# Nanobody variants against a BLUF domain protein

The target is the activator of photopigment and puc with BLUF domain protein from Alphaproteobacteria.

Target sequence: MKQILYASVSSRTDGHPVDIFALLEQSRHNNAIDGITGLLWTDGHRFLQVIEGDDTAADACFARIRADDRHTAIVVILERPVQRREFGYWAMAHKTRHEMADVHDHRIRRMMENAAEDVRAPFLELISTREVA

Starting nanobody (both chains are numbered sequentially): EVQLLESGGGLVQPGGSLRLSCAASGRIFSIIAMAWFRQAPGKERELVSEIASDGGINYADSVKGRFTISRDNSKNTLYLQMNSLKPEDTAVYYCNAWLVPLNRLYNYWGQGTLVTVSS

Predicted complex (target, then binder):
Amino acid sequence: MKQILYASVSSRTDGHPVDIFALLEQSRHNNAIDGITGLLWTDGHRFLQVIEGDDTAADACFARIRADDRHTAIVVILERPVQRREFGYWAMAHKTRHEMADVHDHRIRRMMENAAEDVRAPFLELISTREVA
Amino acid sequence: EVQLLESGGGLVQPGGSLRLSCAASGRIFSIIAMAWFRQAPGKERELVSEIASDGGINYADSVKGRFTISRDNSKNTLYLQMNSLKPEDTAVYYCNAWLVPLNRLYNYWGQGTLVTVSS
């Protein structure tokens, strides 16, 4: 069983966000069938995702992700073996300007509560409002 | 550590132009994207324009045709040429970068540069 953590950027050039509802519906369906758990964070323009599952299923899932033309500039941050699942299910967190930060932060933190620090840290970086260097 | 330093903001009349610069310093290995965001008083920070590592460019509808993003990779500097400025462009403009130094994602922000468009 393994995890793959990657970041990417929307391929759109027209200023509009990716169709979040279509992305959610397709991903939820495919990941449930393939036994993929994890977390996708997006603001509609940028993506950070961890997928986890059996090695073959995770690799096949990531191959489809690499081929998806809705995003580009894909960078694998972490690929590691795991002994047991660190995510209970697959879910998408969508950052919108209408959500309260505490509600958003609390949900994301709960979903990652059993994940290793190297997986959690990138997501926490994105929900933090603490530092501008 | 990477630092982003914006410059080029100021006071300009409607219809005027400004050029923002963002110098990235420090050890930079892999850039996923660099972008300009802006935040007007009482409003949420919003994307103005983004350039991805593969050269793909994205503009918010409100600035398309008036603003031009560019990057000088040899100087690690991001630019925003702002033409035909309007009062609604008044905001603090932030440089932003998603970087993967040493296989870890970092989301760096500059301190911002103020642009005031006022008649």

Every structure and binding outcome here is a computational prediction, not a measurement.

## 1. Asn96→Asp + Trp98→Asp

In the binder's CDR3, Asn96 hydrogen-bonds to target Arg46, and Trp98 lies against target Ala7, Trp41, Arg46, Phe47 and Leu126. Changing both to aspartate makes for a much worse predicted binder. No reliable pose emerges, plausibly because small, charged side chains cannot cover this largely nonpolar patch.

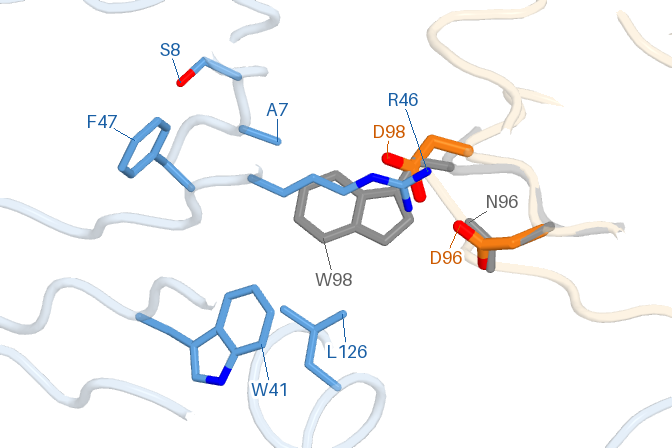
Asn96→Asp + Trp98→Asp overlaid on the earlier pose near target Trp41, Arg46 and Phe47, with old side chains gray, new ones orange and target residues blue. In every panel, a dashed line is a polar contact in that particular model; some don't hold up in repeat predictions, and the text doesn't count them.

## 2. Asn96→Ile + Val100→His

Binder Asn96 bonds to target Arg46, while CDR3 Val100 rests on target strand residues Val75 and Ile77. Compared with the current lead, still the starting design, this pair is predicted to reduce affinity. The nanobody docks differently, with Ile96 on target Val103 and His100 on target Tyr89 and Ala91. Reversing the polarity at both positions probably spoils the original fit.

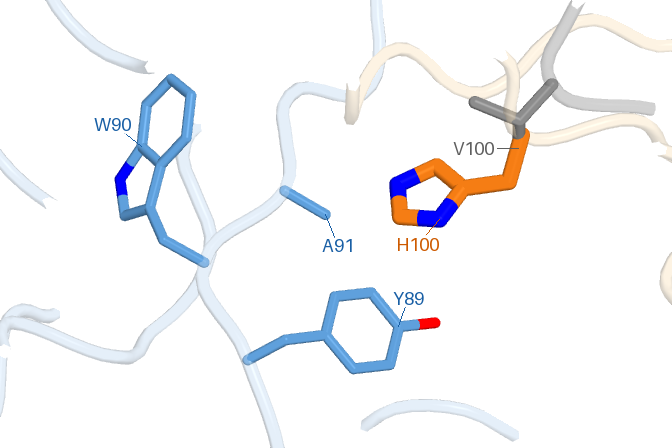
Val100→His near target Tyr89, Trp90 and Ala91, with the old binder overlaid on the new pose.

## 3. Tyr59→Phe + Asn107→Gln

CDR2 Tyr59 shares a backbone hydrogen bond with target Gly15. CDR3 Asn107 touches target Glu125 and Leu126, bonding to the former through its own backbone. Introduced into the current lead, these mutations produce a large loss in predicted binding. The complex cannot be modelled reliably, which the contacts do not readily explain, since both changes are conservative.

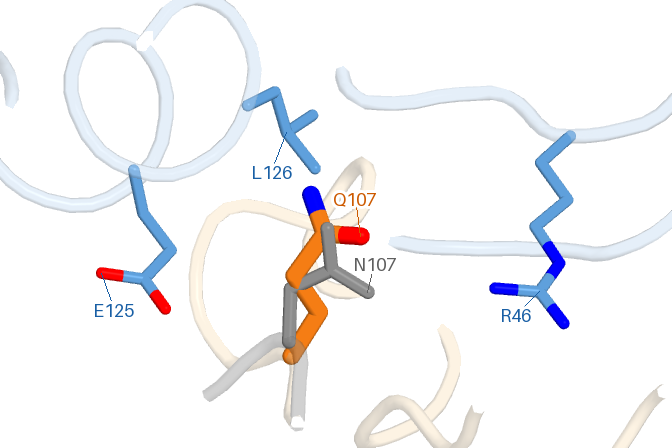
Asn107→Gln overlaid on the earlier pose near target Arg46, Glu125 and Leu126.

## 4. Ser30→Asn + Gly56→Ile

Neither CDR1 Ser30 nor CDR2 Gly56 touches the target consistently. When both mutations enter the binder, predicted affinity rises, and this variant becomes the current lead. Ile56 reaches target loop residues Ser11 and Thr72, and binder Trp98 gains target Val9. Asn30 remains unengaged, so the likelier cause is isoleucine filling space that glycine leaves empty, although neither mutation is tested alone.

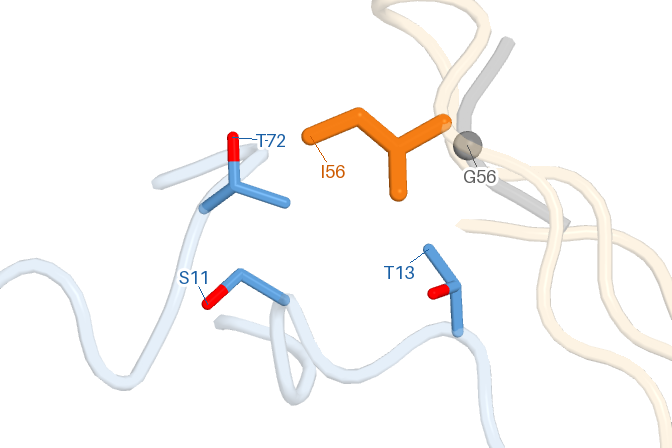
Gly56→Ile beside target Ser11, Thr13 and Thr72.

## 5. Glu50→Tyr + Tyr59→Arg

In CDR2, Glu50 forms a salt bridge with target Arg46, and Tyr59 pairs with the backbone of target Gly15. The predicted consequence of replacing both is roughly preserved binding, and the lead is unchanged. Tyr50 contacts target Val9 and bonds to the backbone of target Ser10, while Arg59 makes backbone bonds with target Thr13 and Gly15. Binder Asn107 now bonds to target Arg46. These additions may offset the lost salt bridge.

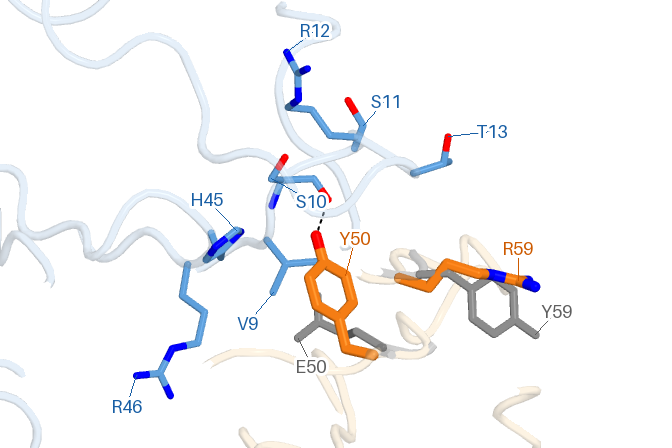
Glu50→Tyr + Tyr59→Arg near target Val9, Ser10, Thr13 and Arg46.

## 6. Ala33→Lys + Asn58→Glu

CDR1 Ala33 grazes target Val9 and Arg46. CDR2 Asn58 lies against target Arg12 and Thr13 and bonds to that loop's backbone at Asp14 and Gly15. The two mutations make for a far weaker predicted binder, and no dependable pose is found. Lysine may crowd and repel target Arg46, while glutamate lacks asparagine's side-chain hydrogen-bond donor.

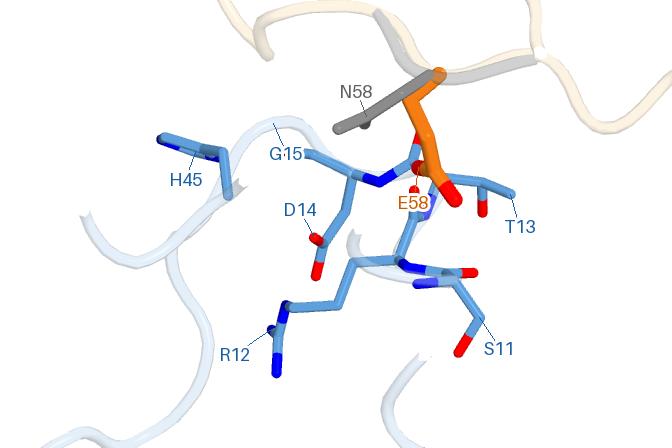
Asn58→Glu overlaid on the earlier pose near target Arg12, Thr13, Asp14 and Gly15.

## 7. Ile56→Met + Arg104→Leu

Binder Ile56 sits on target Ser11 and Thr72, while CDR3 Arg104 only brushes target Ile77 and Ala121. Relative to the current lead, this variant is predicted to reduce affinity sharply. Met56 keeps both partners and adds target Thr13, but Leu104 makes no lasting contact, and binder Asn58 loses its bonds to target Asp14 and Gly15. The longer methionine may disturb that loop pairing, or the arginine's charge may matter.

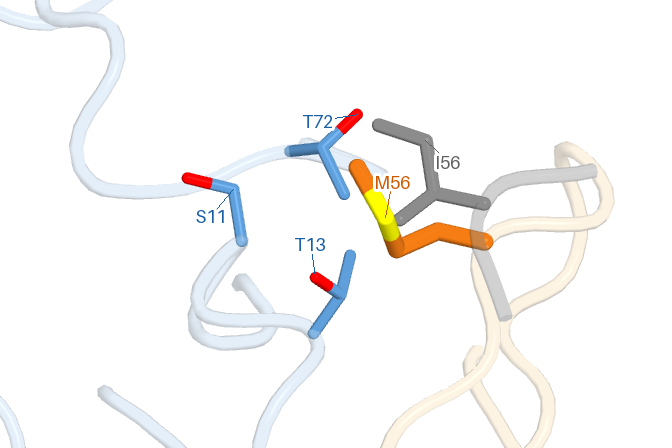
Ile56→Met beside target Ser11, Thr13 and Thr72.

## 8. Ile31→Pro + Asn103→His

CDR1 Ile31 has no consistent target partner, and CDR3 Asn103 only skims target Ile77. Introduced together, the mutations produce a gain in predicted binding and are carried forward. His103 forms a backbone-to-backbone bond with target Ile77 and rests on target Leu78. Pro31 stays unengaged, but binder Ile32 gains target Ala7 and Val9, and binder Ala33 meets that valine as Trp98 leaves it. Proline may steady CDR1 while histidine extends contact along the target strand; their effects are not separated.

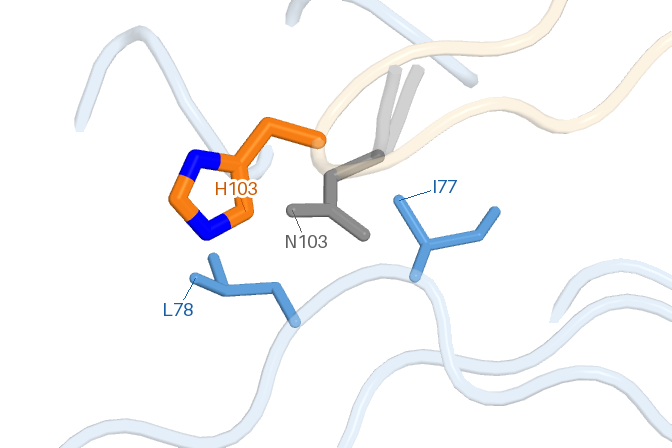
Asn103→His beside target Ile77 and Leu78.

## 9. Asn58→Val + Asn96→Pro

Binder Asn58 now bonds to the target backbone at Arg12, Asp14 and Gly15, and binder Asn96 to target Arg46. When both are replaced, predicted affinity falls steeply. The nanobody has no well-defined placement. Neither new side chain can form hydrogen bonds, and proline may also distort the base of CDR3.

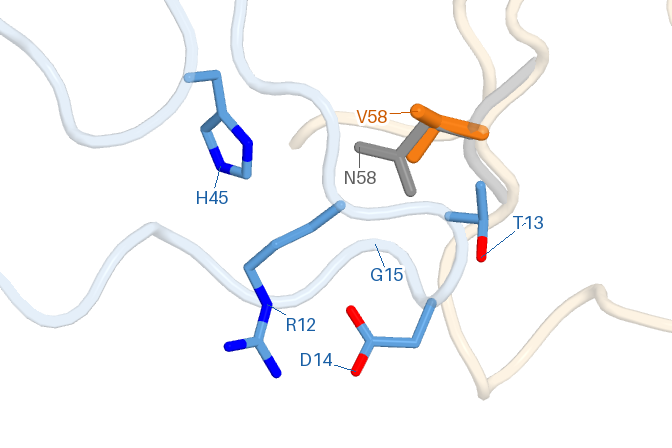
Asn58→Val near target Arg12, Thr13, Asp14 and Gly15.

## 10. Ile57→Tyr + Tyr106→Lys

CDR2 Ile57 lightly touches target Arg12 and Thr13, as CDR3 Tyr106 does target Glu125. The predicted consequence of this pair is weakened binding. Both new residues remain peripheral, yet binder Ile32 and Ala33 lose target Val9, and binder Asn58 no longer leans on target Arg12. The effect appears indirect.

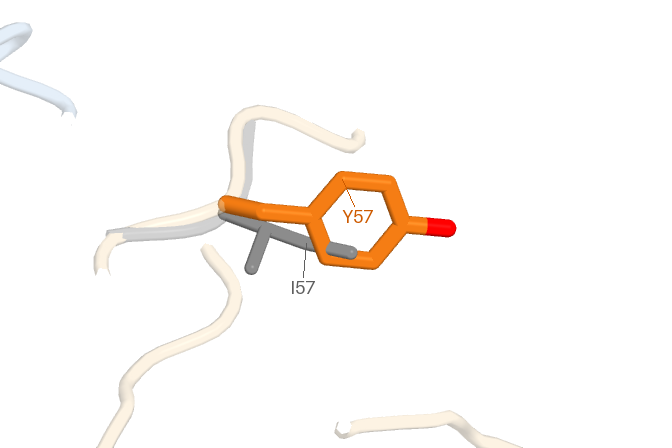
Ile57→Tyr, with no target residue near enough to draw.

## 11. Trp98→Phe + His103→Arg

Binder Trp98 covers target Ala7, Trp41, Arg46, Phe47 and Leu126, and binder His103 engages target Ile77 and Leu78. These mutations make for a worse predicted binder. Phe98 gains target Val9 but misses Trp41 and Phe47, suggesting that its ring is too small to span the patch. Arg103 touches target Ile77 but gives up both the backbone bond and the Leu78 contact.

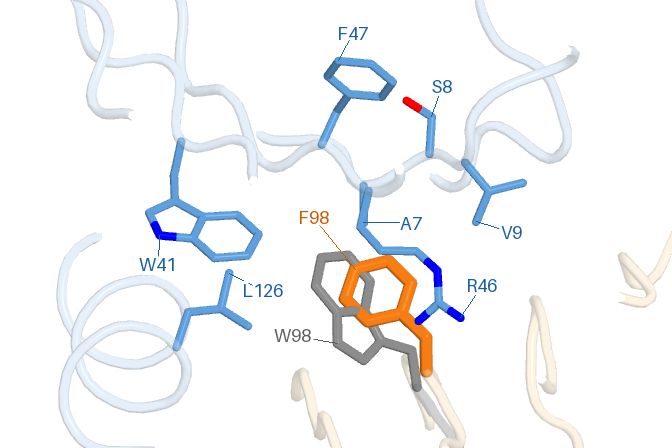
Trp98→Phe among target Ala7, Val9, Trp41, Arg46, Phe47 and Leu126.

## 12. Ile32→Val + Asp54→Leu

CDR1 Ile32 contacts target strand residues Ala7, Val9 and Val75, and CDR2 Asp54 hydrogen-bonds to target Thr72. Compared with the current lead, the pair is predicted to reduce affinity. Val32 retains only target Val75, and Leu54 scarcely reaches target Thr72. Thinner nonpolar packing and the missing hydrogen bond could each contribute.

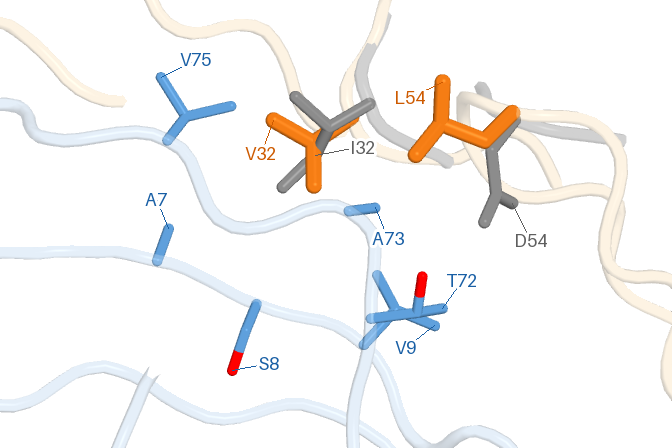
Ile32→Val + Asp54→Leu near target Ala7, Val9, Thr72 and Val75.

## 13. Ala35→Glu + Glu50→Trp

CDR1 Ala35 is in marginal contact with target Arg46, the salt-bridge partner of binder Glu50. Introduced into the current lead, these mutations produce a large loss in predicted binding. Glu35 takes over the salt bridge and bonds to target His45, which Trp50 also touches. However, binder Ile32 loses target Val9 and Val75, and binder Ala33 loses Val9. The relocated charge pair apparently cannot compensate for loosened CDR1 packing.

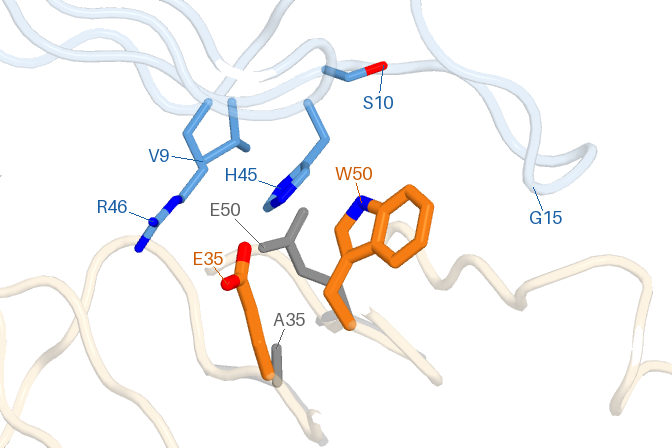
Ala35→Glu + Glu50→Trp near target Val9, His45 and Arg46.

## 14. Ile32→Val + Asp54→Arg

Binder Ile32 spans target Ala7, Val9 and Val75, and binder Asp54 bonds to target Thr72. When valine and arginine take their places, predicted affinity falls. Val32 again keeps only target Val75, and Arg54 merely brushes target Thr72 and Ala73. Variant 12 likewise shortens Ile32 and removes the Asp54 bond, so either shared change could be responsible.

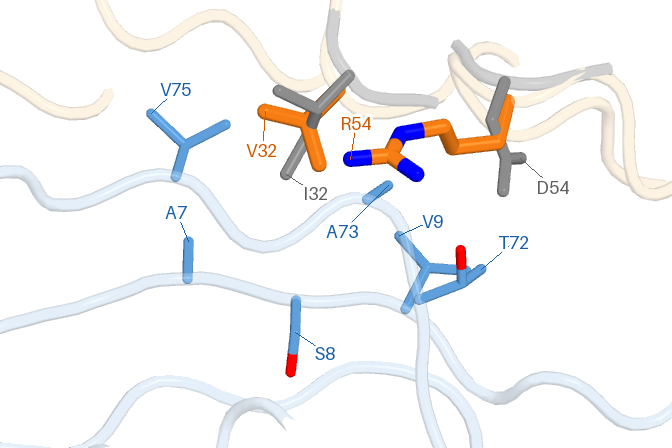
Ile32→Val + Asp54→Arg near target Val9, Thr72, Ala73 and Val75.

## 15. Ala33→Met + Leu105→Trp

Binder Ala33 rests on target Val9, and CDR3 Leu105 on target Ile77 and helix residues Pro122, Glu125 and Leu126. The predicted consequence of enlarging both is weakened binding. Trp105 finds no new partners, while Met33 extends to target Arg46. Binder Glu50 loses its salt bridge and binder Asn107 its bond to target Glu125, suggesting that added bulk displaces nearby polar contacts.

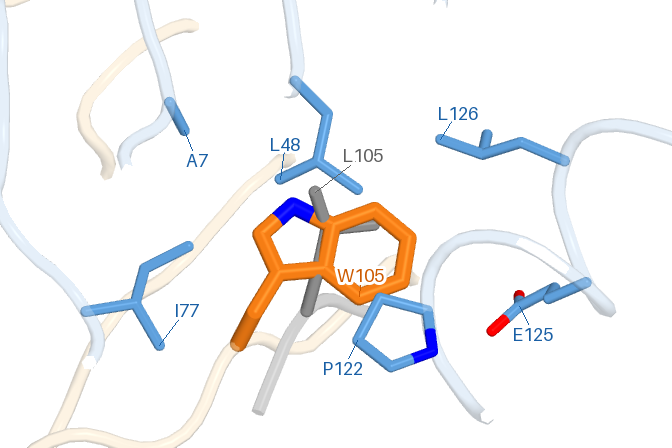
Leu105→Trp among target Ile77, Pro122, Glu125 and Leu126.

## 16. Met34→Glu + His103→Tyr

CDR1 Met34 grazes target Arg46, while binder His103 bonds to target Ile77 and touches Leu78. The mutations make for an essentially unchanged predicted binder and are not retained. Glu34 remains marginal. Tyr103 loses the backbone bond but keeps target Leu78, suggesting that ring packing may suffice here.

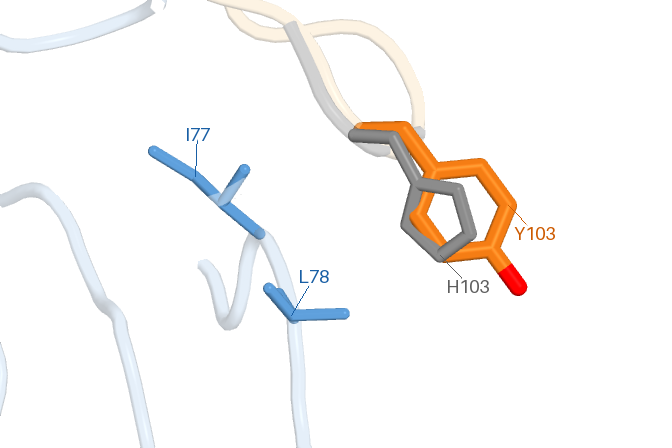
His103→Tyr beside target Ile77 and Leu78.

## 17. Leu102→Pro + Arg104→Asp

In CDR3, Leu102 has no persistent target contact, and Arg104 just reaches target Ile77. Compared with the current lead, this pair is predicted to reduce affinity greatly. Neither new residue engages the target. Binder Trp98 gains a bond to the backbone of target Leu126, but CDR1 loses its packing on target Ala7 and Val9. Altered loop shape or charge may shift the wider interface.

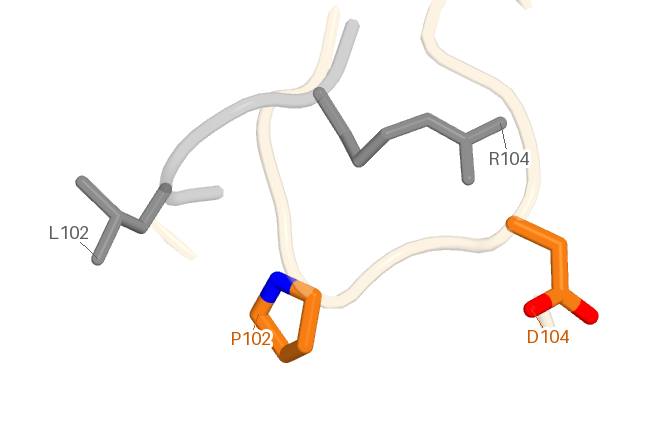
Leu102→Pro + Arg104→Asp, with the old binder overlaid on the new pose and no target residue near enough to draw.

## Final design

The best design is variant 8, carrying Ser30→Asn + Ile31→Pro + Gly56→Ile + Asn103→His. It has a confidently modelled interface and is predicted to bind far better than the starting nanobody.

Final sequence: EVQLLESGGGLVQPGGSLRLSCAASGRIFNPIAMAWFRQAPGKERELVSEIASDGIINYADSVKGRFTISRDNSKNTLYLQMNSLKPEDTAVYYCNAWLVPLHRLYNYWGQGTLVTVSS

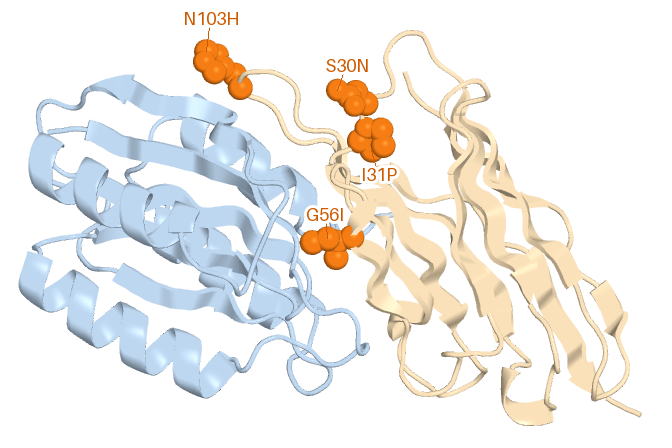
The final complex, with the target pale blue, the binder pale orange and side chains that differ from the start as orange spheres.

## What the predictions favor

Because mutations come in pairs, preferences at single positions are inferences. Over the target's strands and adjoining helix, the predictions favor well-fitted nonpolar binder residues: a large aromatic at 98, isoleucine at 32, a small residue at 33, and aliphatic side chains at 100 and 105. At the edges, they favor isoleucine at 56 against target Ser11 and Thr72, and histidine or tyrosine at 103 against target Leu78. Proline at 31 may support CDR1 packing.

The favored polar contacts join binder Asn58 to the target's Arg12–Gly15 loop, Asp54 to target Thr72, Asn96 to target Arg46 and Asn107 to target Glu125. Binder Glu50 suits target Arg46, although tyrosine is tolerated there alongside Tyr59→Arg.

The predictions disfavor shrinking or charging the nonpolar core, adding bulk at binder positions 33 and 105, and removing hydrogen bonds without compensation. Peripheral positions also deserve caution: both variants that replace binder Arg104 are predicted to bind far worse, despite its slight contact with the target.